Biochemist: The target is a DUF1934 domain-containing protein from Alloprevotella: MQTVTIHTRLITNVGGQTEKIQNTFKGTWGIRDNRHLLSYNEADNGGPTHVLFDMARAELRRMGQVRSRMTFVERERVNSRYITPHGALPMQIHTHRYQAAMSELGGRLEVSYALFLTGSHVSDNKLLIEWEVLN

The starting antibody Fv is: VH: EVQLVESGGGVVQPGGSLRLSCAVSGFTISSYIMHWVRQAPGKGLDWVSLIKGSRGLTYYADSVKGRFTISRDSSKNSLYLQMNSLRTEDTALYYCAKSPGVEDPLFRSILGIWGQGTMVTVSS VL: DIQMTQSPSSLSASVGDRVTITCRASQSINIFVNWYQQKPGKAPKLLIYVASTLQSGVPSRFSGSGSGTDFTLTISSLQPEDFATYYCQQGFMVNSTFGPGTKVDIK

Computed backbone of the complex, before any changes:
Amino acid sequence: MQTVTIHTRLITNVGGQTEKIQNTFKGTWGIRDNRHLLSYNEADNGGPTHVLFDMARAELRRMGQVRSRMTFVERERVNSRYITPHGALPMQIHTHRYQAAMSELGGRLEVSYALFLTGSHVSDNKLLIEWEVLN
Amino acid sequence: EVQLVESGGGVVQPGGSLRLSCAVSGFTISSYIMHWVRQAPGKGLDWVSLIKGSRGLTYYADSVKGRFTISRDSSKNSLYLQMNSLRTEDTALYYCAKSPGVEDPLFRSILGIWGQGTMVTVSS
Amino acid sequence: DIQMTQSPSSLSASVGDRVTITCRASQSINIFVNWYQQKPGKAPKLLIYVASTLQSGVPSRFSGSGSGTDFTLTISSLQPEDFATYYCQQGFMVNSTFGPGTKVDIK
């Protein structure tokens, strides 16, 4: 497990309205069961976020006041649940593009996907995660 | 136990100022999106303002923009509304309310927990 | 701003009646409608969020439906504690707006 700086950028489009959310975290990067694991804490969510990934797929788990498991596999639809303090919603992720690249000094994960809640398409999203080794 | 308790309401003349407070217990205020919503006597609900995110980004209804300032103090776990240049149409019961998750724009306006309100009367 | 309208503005009903309240947005808001109940002298209470999802602890006689511009709150069998004013709210834009309310009274 190495200490890394993690930069996240989400561009989310809801009904033609675009919002850009950018954050920087201190976290860890390592290997677990032949896959890469990024771990960091989202202060606003009050809990850890884990990204377990390889060159073909990623699983992003948020484990705070909002809990979700988003699985990204290019051109696939994956069902899950989106859990809030108010209850749980059926969720589906439809991944359009998935791309991962890394070296011993860090890496980059790009995902474009559509989000469905309760069967309705609610947003189109581009997620970029970049990380770099600090020491 | 989660509680939101508003205070600081009162009677003030037009052009005057008041500062409303919302004391929060049972959660960390900076971890949520916090709102002010008002209701004039006998009227419907009117969204006023919100503050969100670790950076404290603020948004206002057009009717109060430039006159009202929302803020929070994490050390006191409290939300504030500074109201300046008050008008008679600002007369209302002012509620604070809480939404889930600051990073999820899909849920920022779901007002799951409300305080009891504090009354503001603007009259000569 | 997105304008929200409600119909009817008021209604009278008996215990056991099926009650339907409609809400209309001035533009598409996808599924981002929340519904609140308010009794006299009390703060509003969240009933339904994201058009159709029941808030925890809300009785199953309440249901919501709709997408786009037209939304419905239904009470399948009205109970004495359901006499209140009901508000829809768009959560689509950051500057949220509420409908004018629908008052449900005892017949």

How does it sit?

Structural biologist: All structures and changes in binding here are computed, with none measured. HC and LC mark the antibody's heavy and light chains, each numbered sequentially. HC CDR3 lies against target Tyr82, His86, Leu89 and Val122, while HC Lys52 and Arg108 form salt bridges with target Glu19. The LC covers target Val14, Gln17, His86 and Val122.

Biochemist: What about HC leucine 106 to asparagine with LC asparagine 30 to glutamate?

Structural biologist: Both original residues rest on target Val122, and LC Asn30 hydrogen-bonds to the target's His121 backbone. The pair is predicted to impair binding severely and is dropped. No reliable pose emerges. Losing a hydrophobic side chain may hurt, but neither replacement can be singled out.

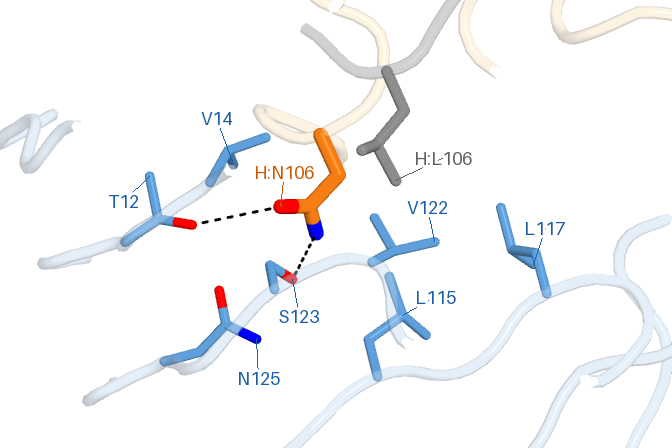
HC leucine 106 (gray) to asparagine (orange), with target residues including Val14, Leu117 and Val122 in blue. Only one of the repeated predictions is pictured each time, with dashes for its possible hydrogen bonds; some don't hold up in repeat predictions, and the text doesn't count them.

Biochemist: And LC phenylalanine 92 to threonine with LC methionine 93 to arginine?

Structural biologist: The phenylalanine covers target Val14, Gly15 and Gln17, while the methionine grazes Gln17. Together the replacements are predicted to improve binding, giving the best design so far. LC Thr92 only brushes target Gln17, but LC Arg93 lies against it and hydrogen-bonds to it. A polar partner may suit that amide, though the credit belongs to the pair.

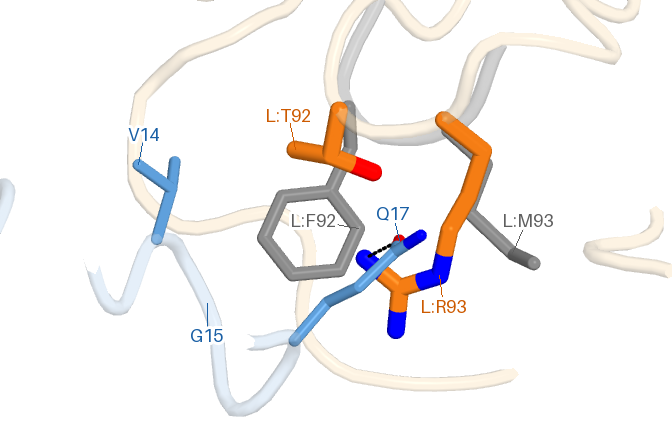
LC phenylalanine 92 to threonine and methionine 93 to arginine, beside target Val14, Gly15 and Gln17.

Biochemist: What does HC leucine 106 to isoleucine do on that background?

Structural biologist: The leucine now sits against target Val14. Predicted binding is essentially unchanged, so leucine stays. Isoleucine meets target Leu117 instead, suggesting that either hydrophobic shape can find a partner here.

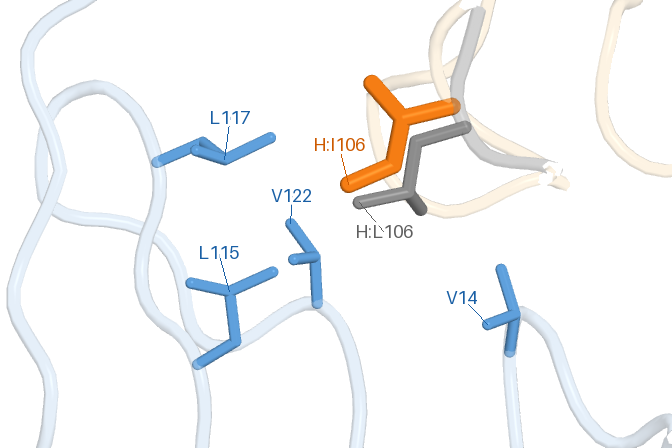
HC leucine 106 to isoleucine, among target Val14, Leu115, Leu117 and Val122.

Biochemist: How about LC isoleucine 31 to tyrosine?

Structural biologist: The isoleucine nestles against target Ser120 and Val122. Tyrosine is predicted to impair binding greatly and is discarded. The complex cannot be placed with confidence, so crowding by the larger ring is only a guess.

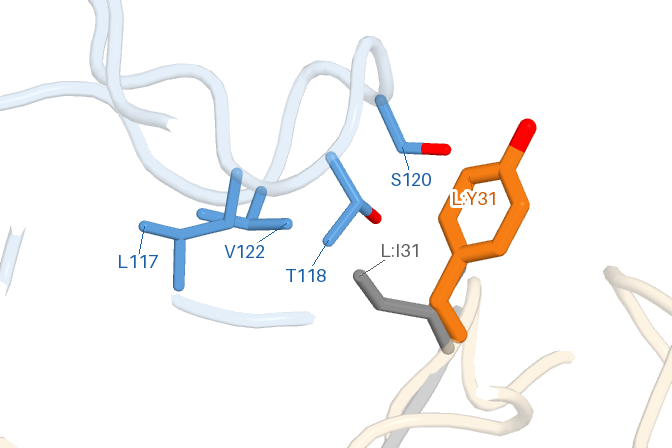
LC isoleucine 31 to tyrosine, overlaid on the earlier design's pose near target Leu117, Thr118, Ser120 and Val122.

Biochemist: And LC leucine 54 to phenylalanine?

Structural biologist: The leucine hardly reaches target His86. The prediction leaves binding about level, and leucine is retained. Phenylalanine makes equally little contact, so this position probably lies too far out to contribute.

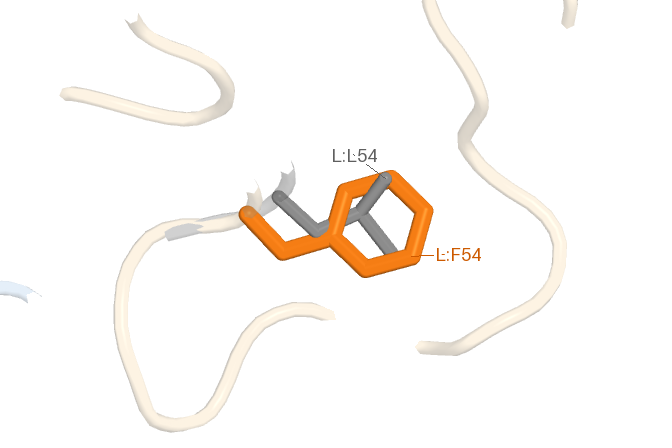
LC leucine 54 to phenylalanine, with no target residue near enough to draw.

Biochemist: What happens with HC glutamate 103 to phenylalanine?

Structural biologist: The glutamate sits near the target's acidic Glu42 and Asp44, but forms a salt bridge with its Arg62. This design is predicted to impair binding and is set aside. The ring merely skims target Ile21, the bridge disappears, and HC Asp104 loses its hydrogen bond to target Tyr82. Those polar contacts may outweigh the nearby repulsion.

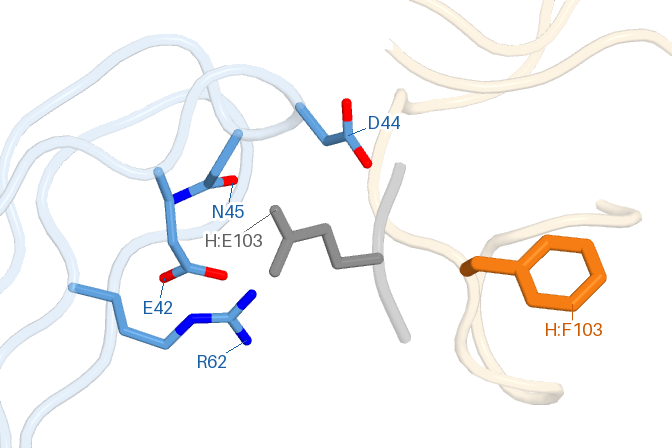
HC glutamate 103 to phenylalanine, near target Glu42, Asp44, Asn45 and Arg62.

Biochemist: What about HC glycine 101 to phenylalanine?

Structural biologist: The glycine makes only glancing contact with target Val66. Phenylalanine is predicted to improve binding and joins the best design so far. Its ring settles against target Gln65, Val66, Thr84 and Pro85, although HC Pro100 loses its packing against target Pro85 and His86. The ring probably fills space that glycine leaves empty.

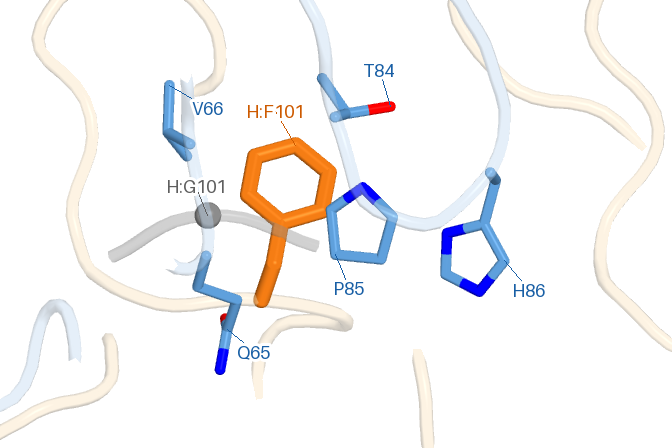
HC glycine 101 to phenylalanine, beside target Gln65, Val66, Thr84, Pro85 and His86.

Biochemist: And HC phenylalanine 107 to leucine?

Structural biologist: That ring contacts target Tyr82, Thr84, Leu89 and Leu117. The replacement is predicted to impair binding sharply, so phenylalanine stays. Leucine reaches only target Tyr82 and Leu89. Hydrophobicity alone seems insufficient, and spanning this patch may take a broad ring.

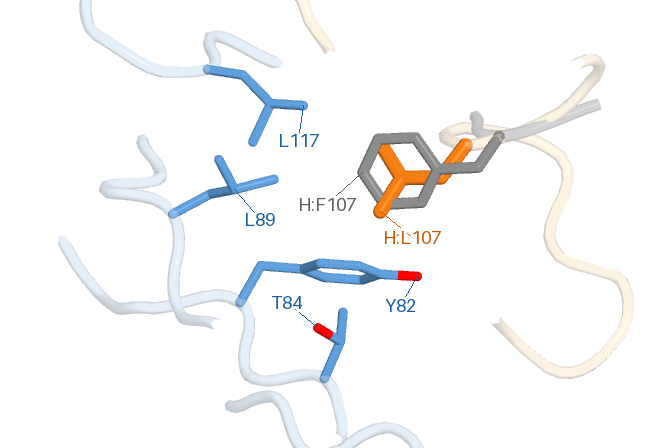
HC phenylalanine 107 to leucine, among target Tyr82, Thr84, Leu89 and Leu117.

Biochemist: How does LC asparagine 95 to isoleucine fare?

Structural biologist: The asparagine just brushes target Gln17. Even so, isoleucine is predicted to impair binding and is left out. It finds no stable target contact, and HC Arg108 loses hydrogen bonds to target Gln17 and the Val14 backbone. The asparagine may help position neighboring antibody residues.

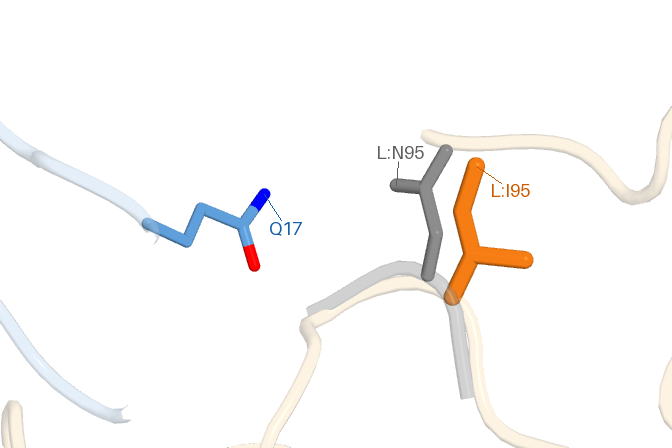
LC asparagine 95 to isoleucine, near target Gln17.

Biochemist: And HC proline 100 to leucine?

Structural biologist: The proline now has only faint contact with target His86. No appreciable change in binding is predicted, and proline remains. Leucine scarcely reaches target Gln65, so neither side chain appears to carry much of the interface.

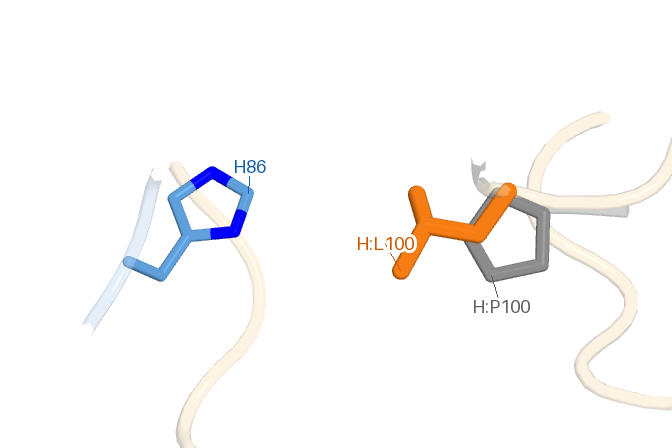
HC proline 100 to leucine, near target His86.

Biochemist: What about HC phenylalanine 107 to arginine?

Structural biologist: Again, the ring spans target Tyr82, Thr84, Leu89 and Leu117. Arginine is predicted to impair binding severely and is rejected. There is no trustworthy pose to inspect, but a flexible, charged side chain is plausibly a poor substitute for a ring on this largely nonpolar patch.

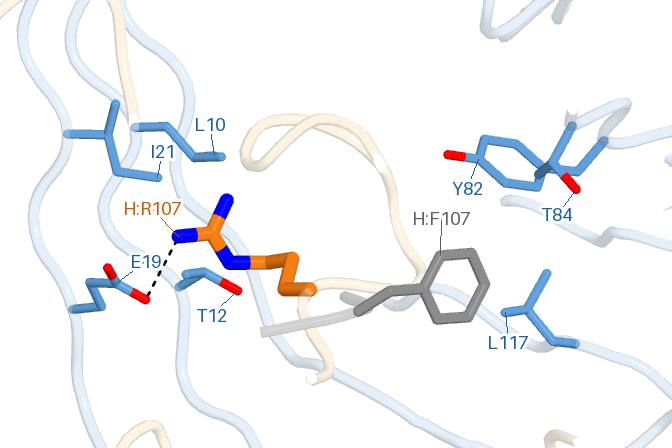
HC phenylalanine 107 to arginine, with target residues including Glu19, Tyr82, Thr84 and Leu117.

Biochemist: What does LC valine 94 to tyrosine do?

Structural biologist: The valine leans on target Gln17 and hydrogen-bonds to it through a backbone group. Tyrosine is predicted to improve binding, so it is carried forward. It preserves that bond while lying against target Glu19 and hydrogen-bonding to it, as HC Tyr59 loses its own bond there. Its length and hydroxyl probably suit that carboxylate.

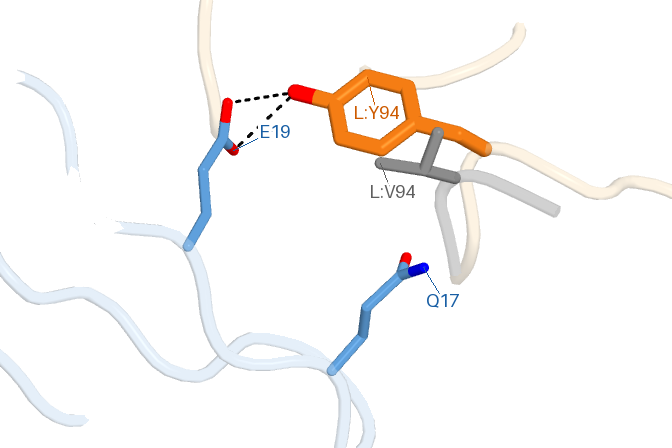
LC valine 94 to tyrosine, beside target Gln17 and Glu19.

Biochemist: And HC serine 54 to lysine with LC asparagine 30 to lysine?

Structural biologist: The serine grazes target Asp44, while the asparagine rests on target Val122 and bonds to the His121 backbone. This combination is predicted to improve binding and becomes the best design so far. HC Lys54 still only grazes target Asp44, and LC Lys30 keeps the hydrogen bond but loses the packing. Elsewhere, LC Tyr49 and Thr53 gain contacts with target His86. Added positive charge may complement the target's acidic residues, but the contacts offer no clear explanation, and neither replacement is tested alone.

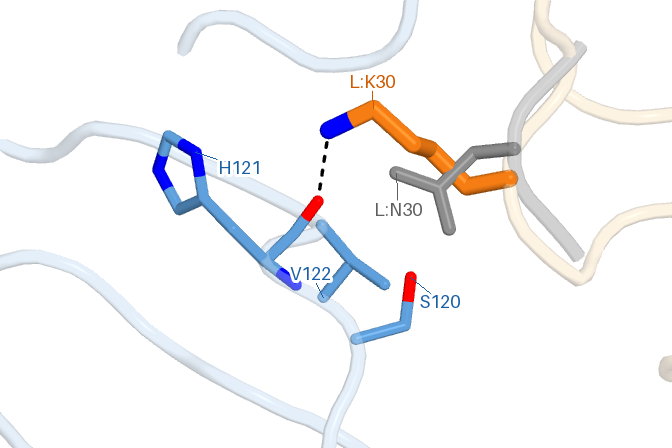
LC asparagine 30 to lysine, near target Ser120, His121 and Val122.

Biochemist: How about HC lysine 52 to arginine?

Structural biologist: The lysine forms a salt bridge with target Glu19. Arginine is predicted to impair binding, so lysine stays. The bridge survives, while HC Ser31 shifts its hydrogen bond from target Asp44 to Asn45. The bulkier charged group may nudge the neighboring loop, though that is uncertain.

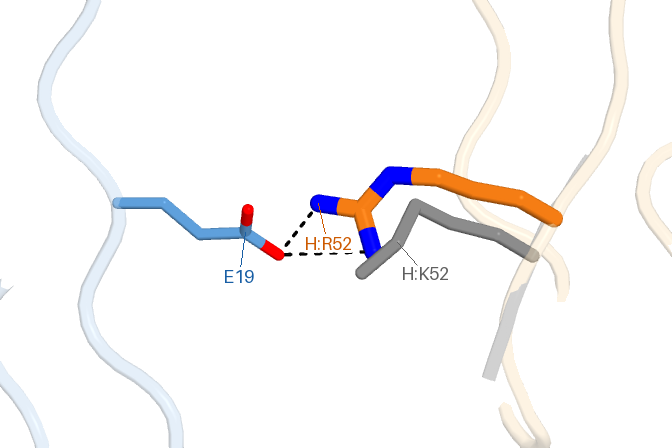
HC lysine 52 to arginine, beside target Glu19.

Biochemist: Which design is best overall?

Structural biologist: The one combining HC Lys54 and Phe101 with LC Lys30, Thr92, Arg93 and Tyr94. These replacements are predicted to improve binding greatly over the start, with a confidently modelled interface.

Its sequence is: VH: EVQLVESGGGVVQPGGSLRLSCAVSGFTISSYIMHWVRQAPGKGLDWVSLIKGKRGLTYYADSVKGRFTISRDSSKNSLYLQMNSLRTEDTALYYCAKSPFVEDPLFRSILGIWGQGTMVTVSS VL: DIQMTQSPSSLSASVGDRVTITCRASQSIKIFVNWYQQKPGKAPKLLIYVASTLQSGVPSRFSGSGSGTDFTLTISSLQPEDFATYYCQQGTRYNSTFGPGTKVDIK

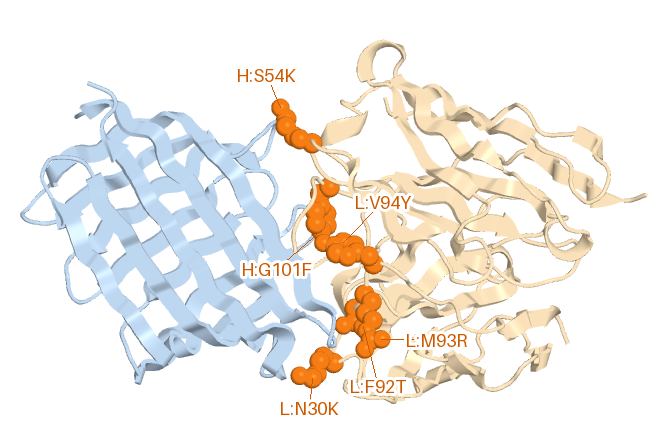
The final complex, with the target pale blue, the antibody pale orange and side chains that differ from the start as orange spheres.

Biochemist: So what does this target want from a binder?

Structural biologist: The predictions favor aromatic rings in HC CDR3: Phe107 against target Tyr82, Thr84 and Leu89, and HC Phe101 against target Val66, Thr84 and Pro85. Aliphatic side chains suit HC position 106 and LC position 31, near target Leu115, Leu117 and Val122.

Around that core they favor polar partners: HC Lys52, HC Arg108 and LC Tyr94 for target Glu19, and LC Arg93, alongside LC Thr92, near target Gln17. Lysines at HC 54 and LC 30 are favored as a pair.

They argue against removing the ring at HC 107, putting tyrosine at LC 31, combining HC Asn106 with LC Glu30, or trading HC Glu103 or LC Asn95 for the hydrophobic residues tried. Even keeping a charge is no guarantee, since they prefer lysine to arginine at HC 52.